# Nanobody design against a DPANN VapC toxin

The target was a VapC family toxin of a type II toxin-antitoxin system from the DPANN group, possibly a single domain of the protein. Its binding site spanned helices, strands and a loop, with hydrophobic side chains lying among charged ones.

Target sequence: MKQKYYLDTCIWRDYYENRSDKFRPLGEWALELLNLIIKNKDEILVSELVIKELGTEYSKGRIKDLFEINGVTILFIPTLQQQRFEAIKLSQKRKVHASDALHAVLARDNKAILVSRDNHFLELLDIVDVKKPEDLI

Starting nanobody: EVQLVESGGGLVQPGGSLRLSCAASGGTSELYMYGWFRQAPGKEREFVAAIFAEFDLFAYADSVKGRFTISADNSKNTAYLQMNSLKPEDTAVYYCAKMNFTGADDWGQGTLVTVSS

A model of the two together, with the target as the first chain:
């Protein structure tokens, strides 16, 4: 059975820029996760919201290059109006940003693991399975 | 501001093919995607296919994978849905949508596809 992964924007950044903090090789952990996904022939899901968020920092050409990963199946998922409405309600009820709520709703509805290290998702663990790259590798 | 006109619907026998077109007018400078949705009588509208042509990204519903192909011609502001190996369960009104990063969706009026002997 293929596993589906929904990477939030910070994981894409960690991979692309090979980022680290003082003691944590965040980019290398993201790369190791990508290698595991390739090996298992699993899938990465990408939404309009992820592309929009990447677009605040990267040109269209760089975003296109980012998605051209040899051996990875990247699937584009559309956002439905009902999902947008649910995310707004969830954001208000849980006091989280609407964008975080929408990431969670999209990952849940596509039966994907949401990959993130953002603590905001702690408020949404009953909705979606959230993991850090290092917890999957 | 954005208007979408679907065309190409009609009556076809099972196993046949149709090509739907969605001509858009207005708003061409933004990042956007085209989507096709369909609604059979008495059922909710369901996703069929989407394309984000600038990134070579495609999405298909499982029920149409391998049979339907979405494409776009940005020079003509037109999206297409090639439907092959049609089945009676593909009978529906097909809607085109254009979605942009602002979250606003624009919808066409729909085109009827009937697959029947």
């Amino acid at each position: 059975m293929k596993q589906k992964y929904y990477l939030d924007t910070c994981i894409w950044r960690d991979y692309y820029e090979n980022r680290s903090d003082k003691f944590r090789p965040l980019g290398e952990w993201a790369l190791e996760l990508l290698n595991l996904i390739i090996k298992n022939k699993d899938e990465i899901l990408v939404s309009e919201l992820v592309i929009k968020e990447l677009g605040t920092e990267y040109s269209k050409g760089r975003i296109k290059d980012l998605f051209e990963i040899n051996g990875v199946t990247i699937l584009f998922i559309p956002t439905l109006q009902q999902q947008r409405f649910e995310a707004i309600k969830l954001s208000q009820k849980r006091k989280v940003h609407a964008s975080d709520a929408l990431h969670a709703v999209l990952a849940r509805d596509n039966k994907a693991i949401l990959v993130s290290r953002d603590n905001h998702f702690l408020e949404l663990l009953d909705i979606v399975d959230v993991k850090k790259p290092e917890d999957l590798i | 501001e954005v208007q979408l006109v679907e065309s190409g619907g009609g009556l076809v026998q099972p196993g046949g093919s149709l090509r739907l077109s969605c001509a858009a007018s207005g708003g061409t400078s933004e990042l956007y995607m085209y989507g096709w949705f369909r609604q059979a009588p008495g059922k909710e509208r369901e996703f069929v296919a989407a394309i984000f042509a600038e990134f070579d990204l495609f999405a298909y519903a499982d029920s149409v994978k391998g049979r339907f192909t979405i494409s776009a011609d940005n020079s003509k502001n037109t999206a297409y849905l090639q439907m092959n190996s049609l089945k009676p369960e593909d009978t529906a009104v097909y809607y085109c949508a254009k979605m942009n990063f602002t979250g606003a969706d624009d919808w066409g009026q729909g085109t009827l596809v009937t697959v029947s002997s």

All structures and binding outcomes here were computed predictions, and none was measured. Each candidate was made from, and compared with, the best design so far, called the template. Edits were always in the nanobody, which is numbered sequentially rather than by an antibody scheme.

## Phe55Tyr and Ala59Tyr

In CDR2, Phe55 lay against target Ile51, Lys60, Ile63 and Lys64, and Ala59 against target Phe76. Predicted binding of the double tyrosine mutant was diminished. It could not be placed reliably on the target, so any explanation, such as crowding at position 59, remained a guess.

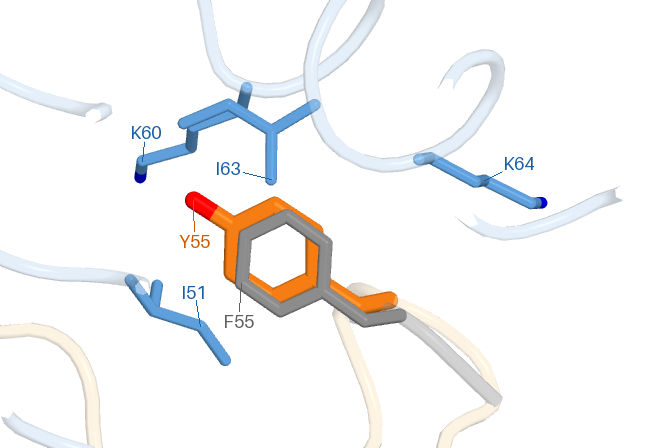
Phe55Tyr beside target Ile51, Lys60, Ile63 and Lys64, with the old side chain gray, the new one orange and target residues blue. Dashes in these pictures mark polar contacts in a single prediction; the text counts only contacts that most of the models share.

## Asp56Asn and Leu57Ile

Asp56 of CDR2 formed a salt bridge with target Lys64, while Leu57 rested on target Phe67 and Phe76. The outcome was a predicted loss of binding, with no dependable pose. Removing the charge or moving the leucine's branch point could each have contributed.

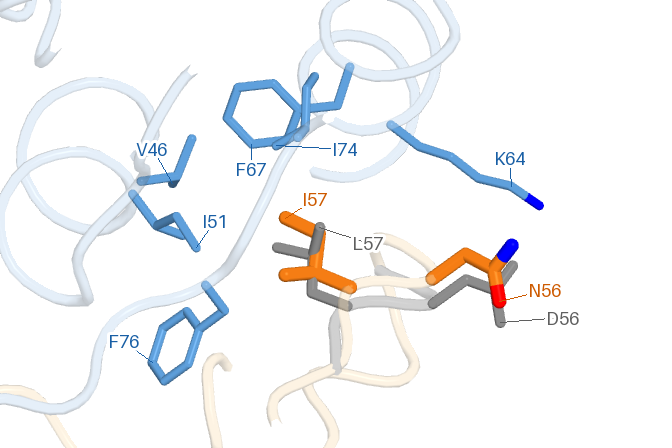
Asp56Asn and Leu57Ile with target Lys64, Phe67, Ile74 and Phe76.

## Phe52Leu, Leu57Ile and Phe101Leu

Here Leu57 was edited along with two phenylalanines: Phe52 of CDR2, which touched target Ile51 and Phe76, and Phe101 of CDR3, which touched target Ile51 and Lys52. Modelled binding was diminished and the pose was uncertain. Leu57Ile had now appeared in two weaker candidates, though never alone.

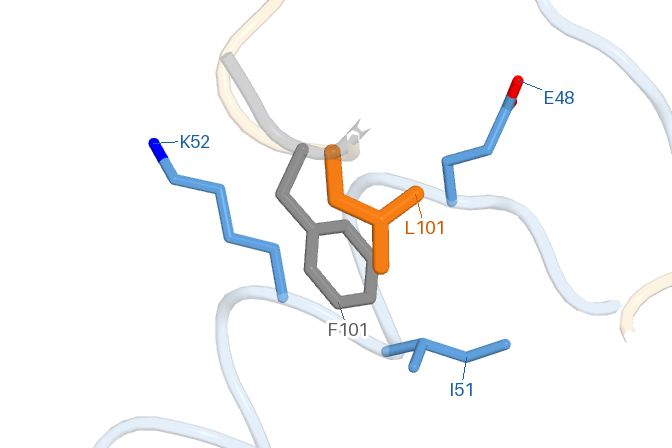
Phe101Leu near target Glu48, Ile51 and Lys52.

## Leu31Arg and Leu57Ala

Leu31 of CDR1 leaned on target Lys60, and Leu57 covered target Phe67 and Phe76. The computed verdict was that binding worsened, again without a trustworthy pose. Arginine may have been repelled by the lysine, and alanine may have left the aromatic patch exposed.

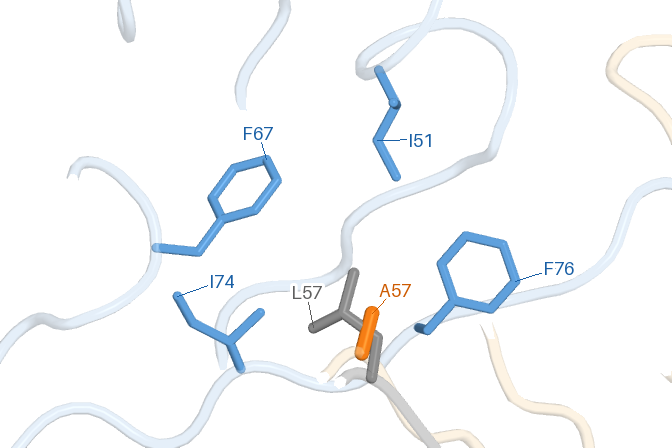
Leu57Ala among target Ile51, Phe67, Ile74 and Phe76.

## Ala59Tyr and Met99Lys

Ala59 sat against target Phe76, while Met99 of CDR3 only grazed target Thr79. Predicted affinity following these edits turned out lower. No reliable complex emerged; both candidates with Tyr59 had lost ground, which hinted at limited room there.

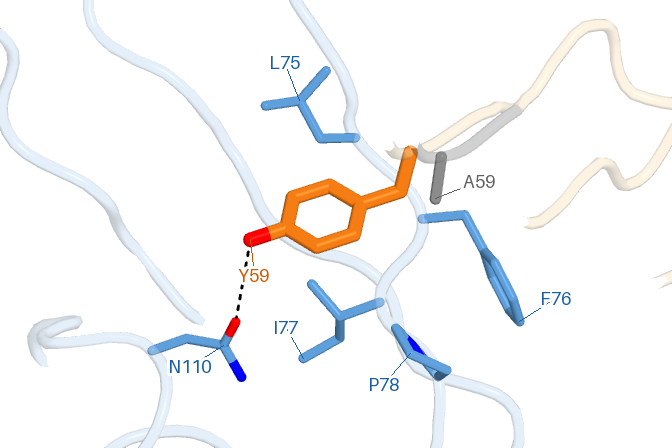
Ala59Tyr beside target Leu75, Phe76, Ile77 and Pro78.

## Phe52Trp and Glu54Tyr

Phe52 contacted target Ile51 and Phe76, and Glu54 of CDR2 was salt-bridged to target Lys60. The mutant's predicted binding was roughly preserved, and the template stayed.

Trp52 additionally reached target Glu48. Tyr54 lay along target Lys60 and Lys64, hydrogen-bonding to the backbone of target Gly61 and, through its own backbone, to Lys64. These gains apparently balanced the lost salt bridge and Leu57's lost contact with target Phe67.

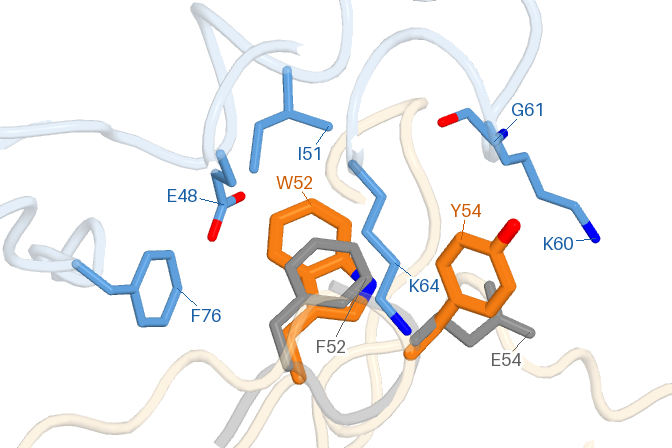
Phe52Trp and Glu54Tyr with target Glu48, Ile51, Lys60, Gly61, Lys64 and Phe76.

## Asp56Tyr and Ala59Ile

Asp56 paired with target Lys64, and Ala59 touched target Phe76. The computed outcome was a loss of binding. Without a credible pose the cause was unclear, although another larger residue at 59 fitted the idea of a tight space.

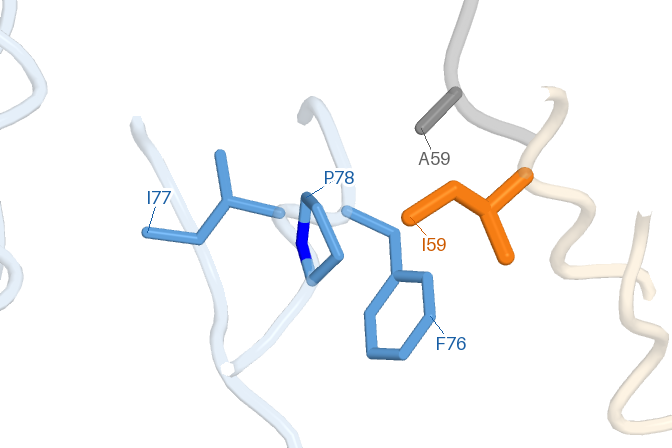
Ala59Ile next to target Phe76, Ile77 and Pro78.

## Leu31Tyr and Met33Phe

Here two CDR1 residues were examined: Leu31, against target Lys60, and Met33, against target Glu48, Phe76 and Pro78. Predicted binding was greatly enhanced, and this candidate became the template.

Tyr31 kept target Lys60 and extended to Ile51 and Lys52, while Phe33 retained the methionine's partners. Nanobody Ala50 gained contact with target Pro78, although Asp56 lost its salt bridge. The broad, rigid rings probably covered the surface better, but their separate contributions were unknown.

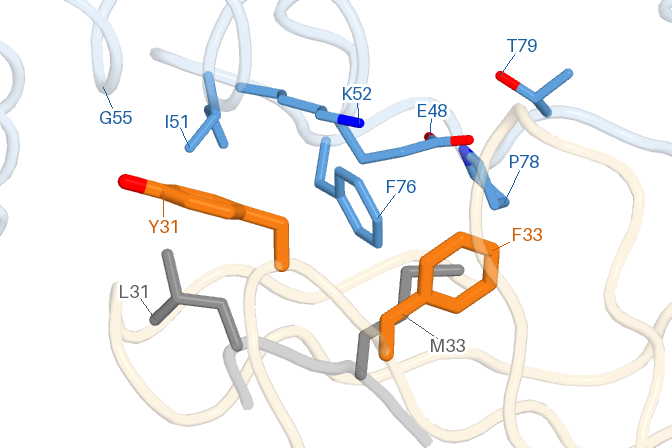
Leu31Tyr and Met33Phe with target Glu48, Ile51, Lys52, Phe76 and Pro78.

## Thr102Asp and Gly103Arg

Both CDR3 residues made only glancing contact with target Arg84. The verdict on modelled binding was steady, so neither edit was kept.

Asp102 formed a salt bridge with target Lys52, and Asp56 regained its bridge to target Lys64. Arg103 merely brushed target Arg84, where like charges may have offset those gains.

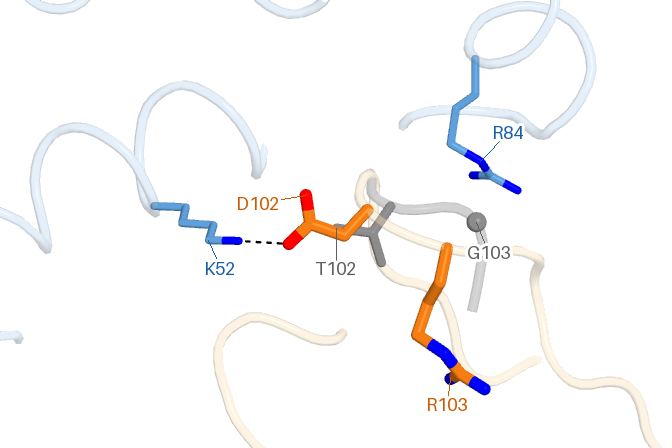
Thr102Asp and Gly103Arg near target Lys52 and Arg84.

## Phe55Val and Phe101Val

Phe55 lay on target Ile51, Lys60, Ile63 and Lys64. In this template, Phe101 touched target Glu48, Leu49 and Lys52, with a backbone hydrogen bond to Glu48. Predicted affinity turned out much lower.

Val55 reached only target Ile63 and Lys64, and Val101 kept its packing partners but lost the hydrogen bond. Nanobody Phe33 and Ala50 came off target Pro78. The binder seemed to have shifted, and new contacts from Glu30 to target Lys60 and from Phe33 to target Ile51 did not compensate.

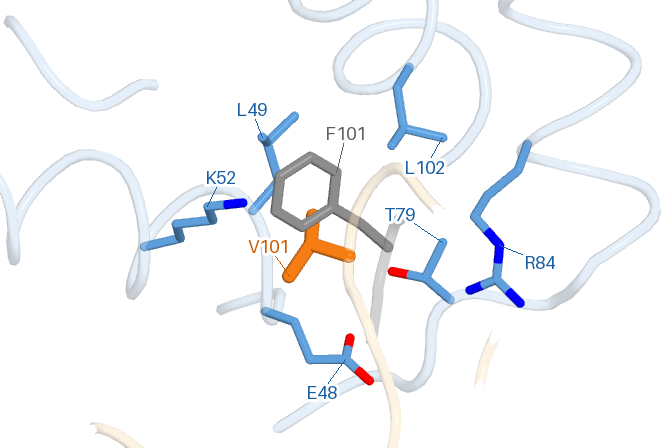
Phe101Val with target Glu48, Leu49 and Lys52.

## Phe55Val and Phe58Thr

Phe55 spanned target Ile51, Lys60, Ile63 and Lys64, whereas its CDR2 neighbour Phe58 hardly met target Phe76. The mutant's predicted binding was sharply diminished.

Val55 retained only target Lys64, and Thr58 remained peripheral. Phe33 again moved toward target Ile51, and it lost target Pro78, as did Ala50 and Ala59. This suggested a similar shift of the binder.

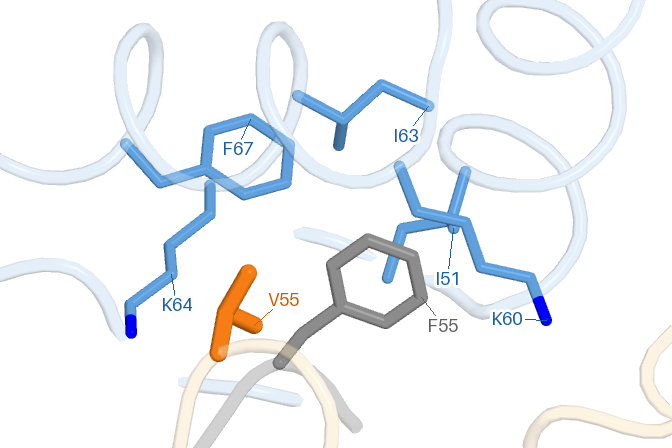
Phe55Val with target Ile51, Lys60, Ile63, Lys64 and Phe67.

## Phe55Val, Phe101Val and Thr102Asp

Phe55 covered the target's Ile51 and Lys60 to Lys64 region, Phe101 met target Glu48, Leu49 and Lys52, and Thr102 skimmed target Arg84. The outcome was a predicted gain in binding, and all three edits entered the template.

Asp102 formed a salt bridge with target Lys52. Val55 touched target Ile51, Ile63 and Lys64, and Val101 touched target Glu48 and Lys52. Asp56 recovered its bridge to target Lys64, and Glu30's backbone bonded to target Lys60.

Only Thr102Asp separated this candidate from the much weaker double valine mutant, so it made the difference in this background. Its charge pair plausibly held the binder where the smaller side chains could fit.

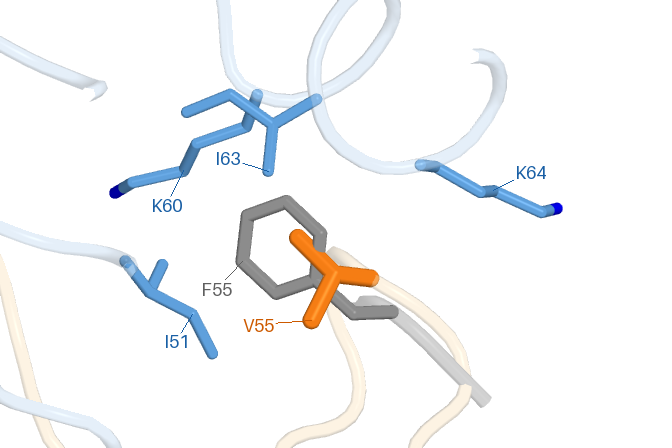
Phe55Val beside target Ile51, Lys60, Ile63 and Lys64.

## Phe52Gln and Asn100Thr

Here the edits fell on Phe52, against target Glu48, Ile51 and Phe76, and on Asn100 of CDR3, whose backbone bonded to target Arg84. Computed binding was enhanced, and the candidate became the template.

Gln52 kept the ring's partners and added a hydrogen bond to target Glu48, while Thr100 preserved the backbone bond. Tyr32's backbone also bonded to Glu48, and Phe33 and Val101 reached target Thr79. Ala50 and Ala59 left target Pro78, and Val101 left target Lys52. An amide probably suited the glutamate better than a ring, though neither edit was tested alone.

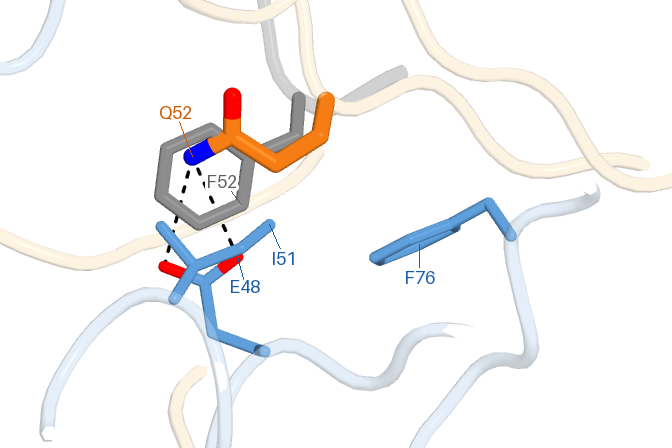
Phe52Gln with target Glu48, Ile51 and Phe76.

## Phe33Thr and Gln52Ser

Phe33 covered target Glu48, Phe76, Pro78 and Thr79, and Gln52 bonded to Glu48 while touching target Ile51 and Phe76. The verdict was that predicted binding worsened.

Thr33 hydrogen-bonded to Glu48, but both new residues packed only against Phe76. Tyr31 lost target Ile51 and Lys52, and Glu30 lost its bond to target Lys60. The shorter side chains likely sacrificed more than a new salt bridge from Asp102 to target Arg84 could repay.

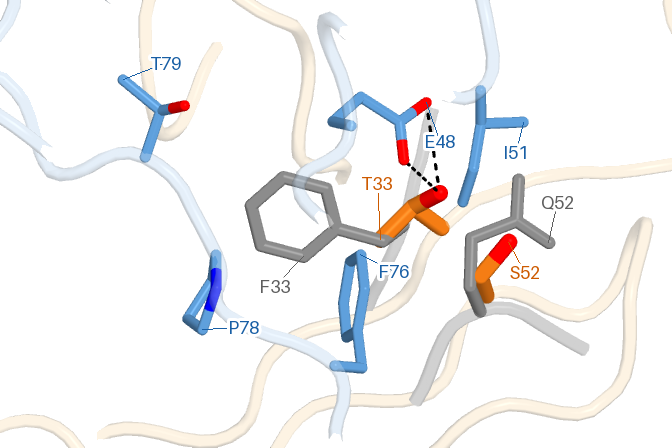
Phe33Thr and Gln52Ser with target Glu48, Ile51, Phe76, Pro78 and Thr79.

## Phe33Thr and Phe58Thr

Phe33 lay across target Glu48, Phe76, Pro78 and Thr79, and Phe58 now shared a backbone-to-backbone hydrogen bond with Phe76. Modelled affinity turned out lower.

Thr33 bonded to Glu48 and touched Phe76 but missed Pro78 and Thr79. Thr58 lost the backbone bond, as did Glu30 and Tyr32 their own, and Ala50 left Phe76. Both Thr33 candidates pointed to the value of the ring, without isolating it.

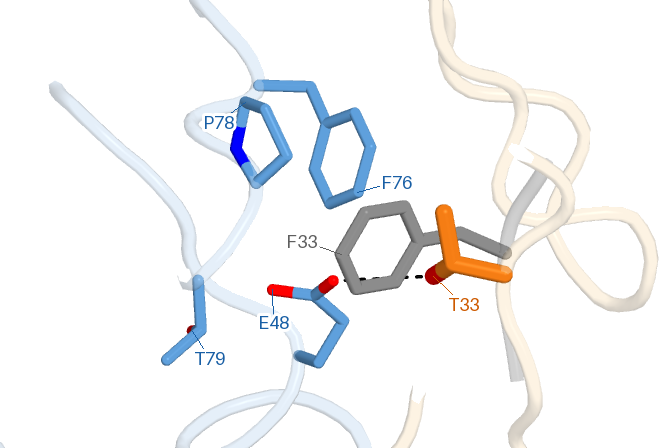
Phe33Thr with target Glu48, Phe76, Pro78 and Thr79.

## The best design

The best design carried Leu31Tyr, Met33Phe, Phe52Gln, Phe55Val, Asn100Thr, Phe101Val and Thr102Asp. Its predicted binding was far better than that of the start, with a confidently modelled interface.

Final nanobody: EVQLVESGGGLVQPGGSLRLSCAASGGTSEYYFYGWFRQAPGKEREFVAAIQAEVDLFAYADSVKGRFTISADNSKNTAYLQMNSLKPEDTAVYYCAKMTVDGADDWGQGTLVTVSS

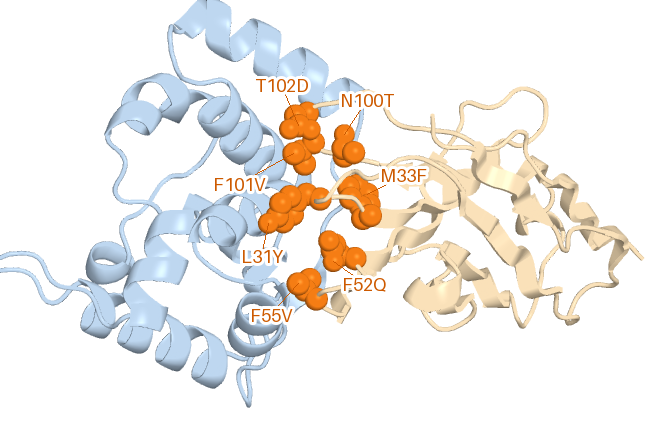
The final complex, with the target pale blue, the nanobody pale orange and side chains differing from the start as orange spheres.

## What the target wants from a binder

The predictions favored aromatic CDR1 residues, with Tyr31 across target Ile51, Lys52, Gly55 and Lys60, and Phe33 over target Glu48, Phe76, Pro78 and Thr79. In CDR2 they favored Gln52, long enough to pack while bonding to Glu48, and Leu57 on the hydrophobic patch of target Val46, Phe67, Ile74 and Phe76. Phe58 paired with the target backbone, and framework Phe37 and Phe47 covered target Leu80 and Pro78, respectively.

Acidic side chains suited the basic residues around the site: nanobody Glu54, Asp102 and Asp105 paired with target Lys60, Lys52 and Arg84, respectively. Valines at 55 and 101 were favored only alongside Asp102.

The predictions argued against enlarging Ala59, replacing Leu57 with isoleucine or alanine, and putting threonine at 33 or 58. No candidate that added a positive charge improved on its template. Each of these cautions came from combined edits, so none was established for a single position.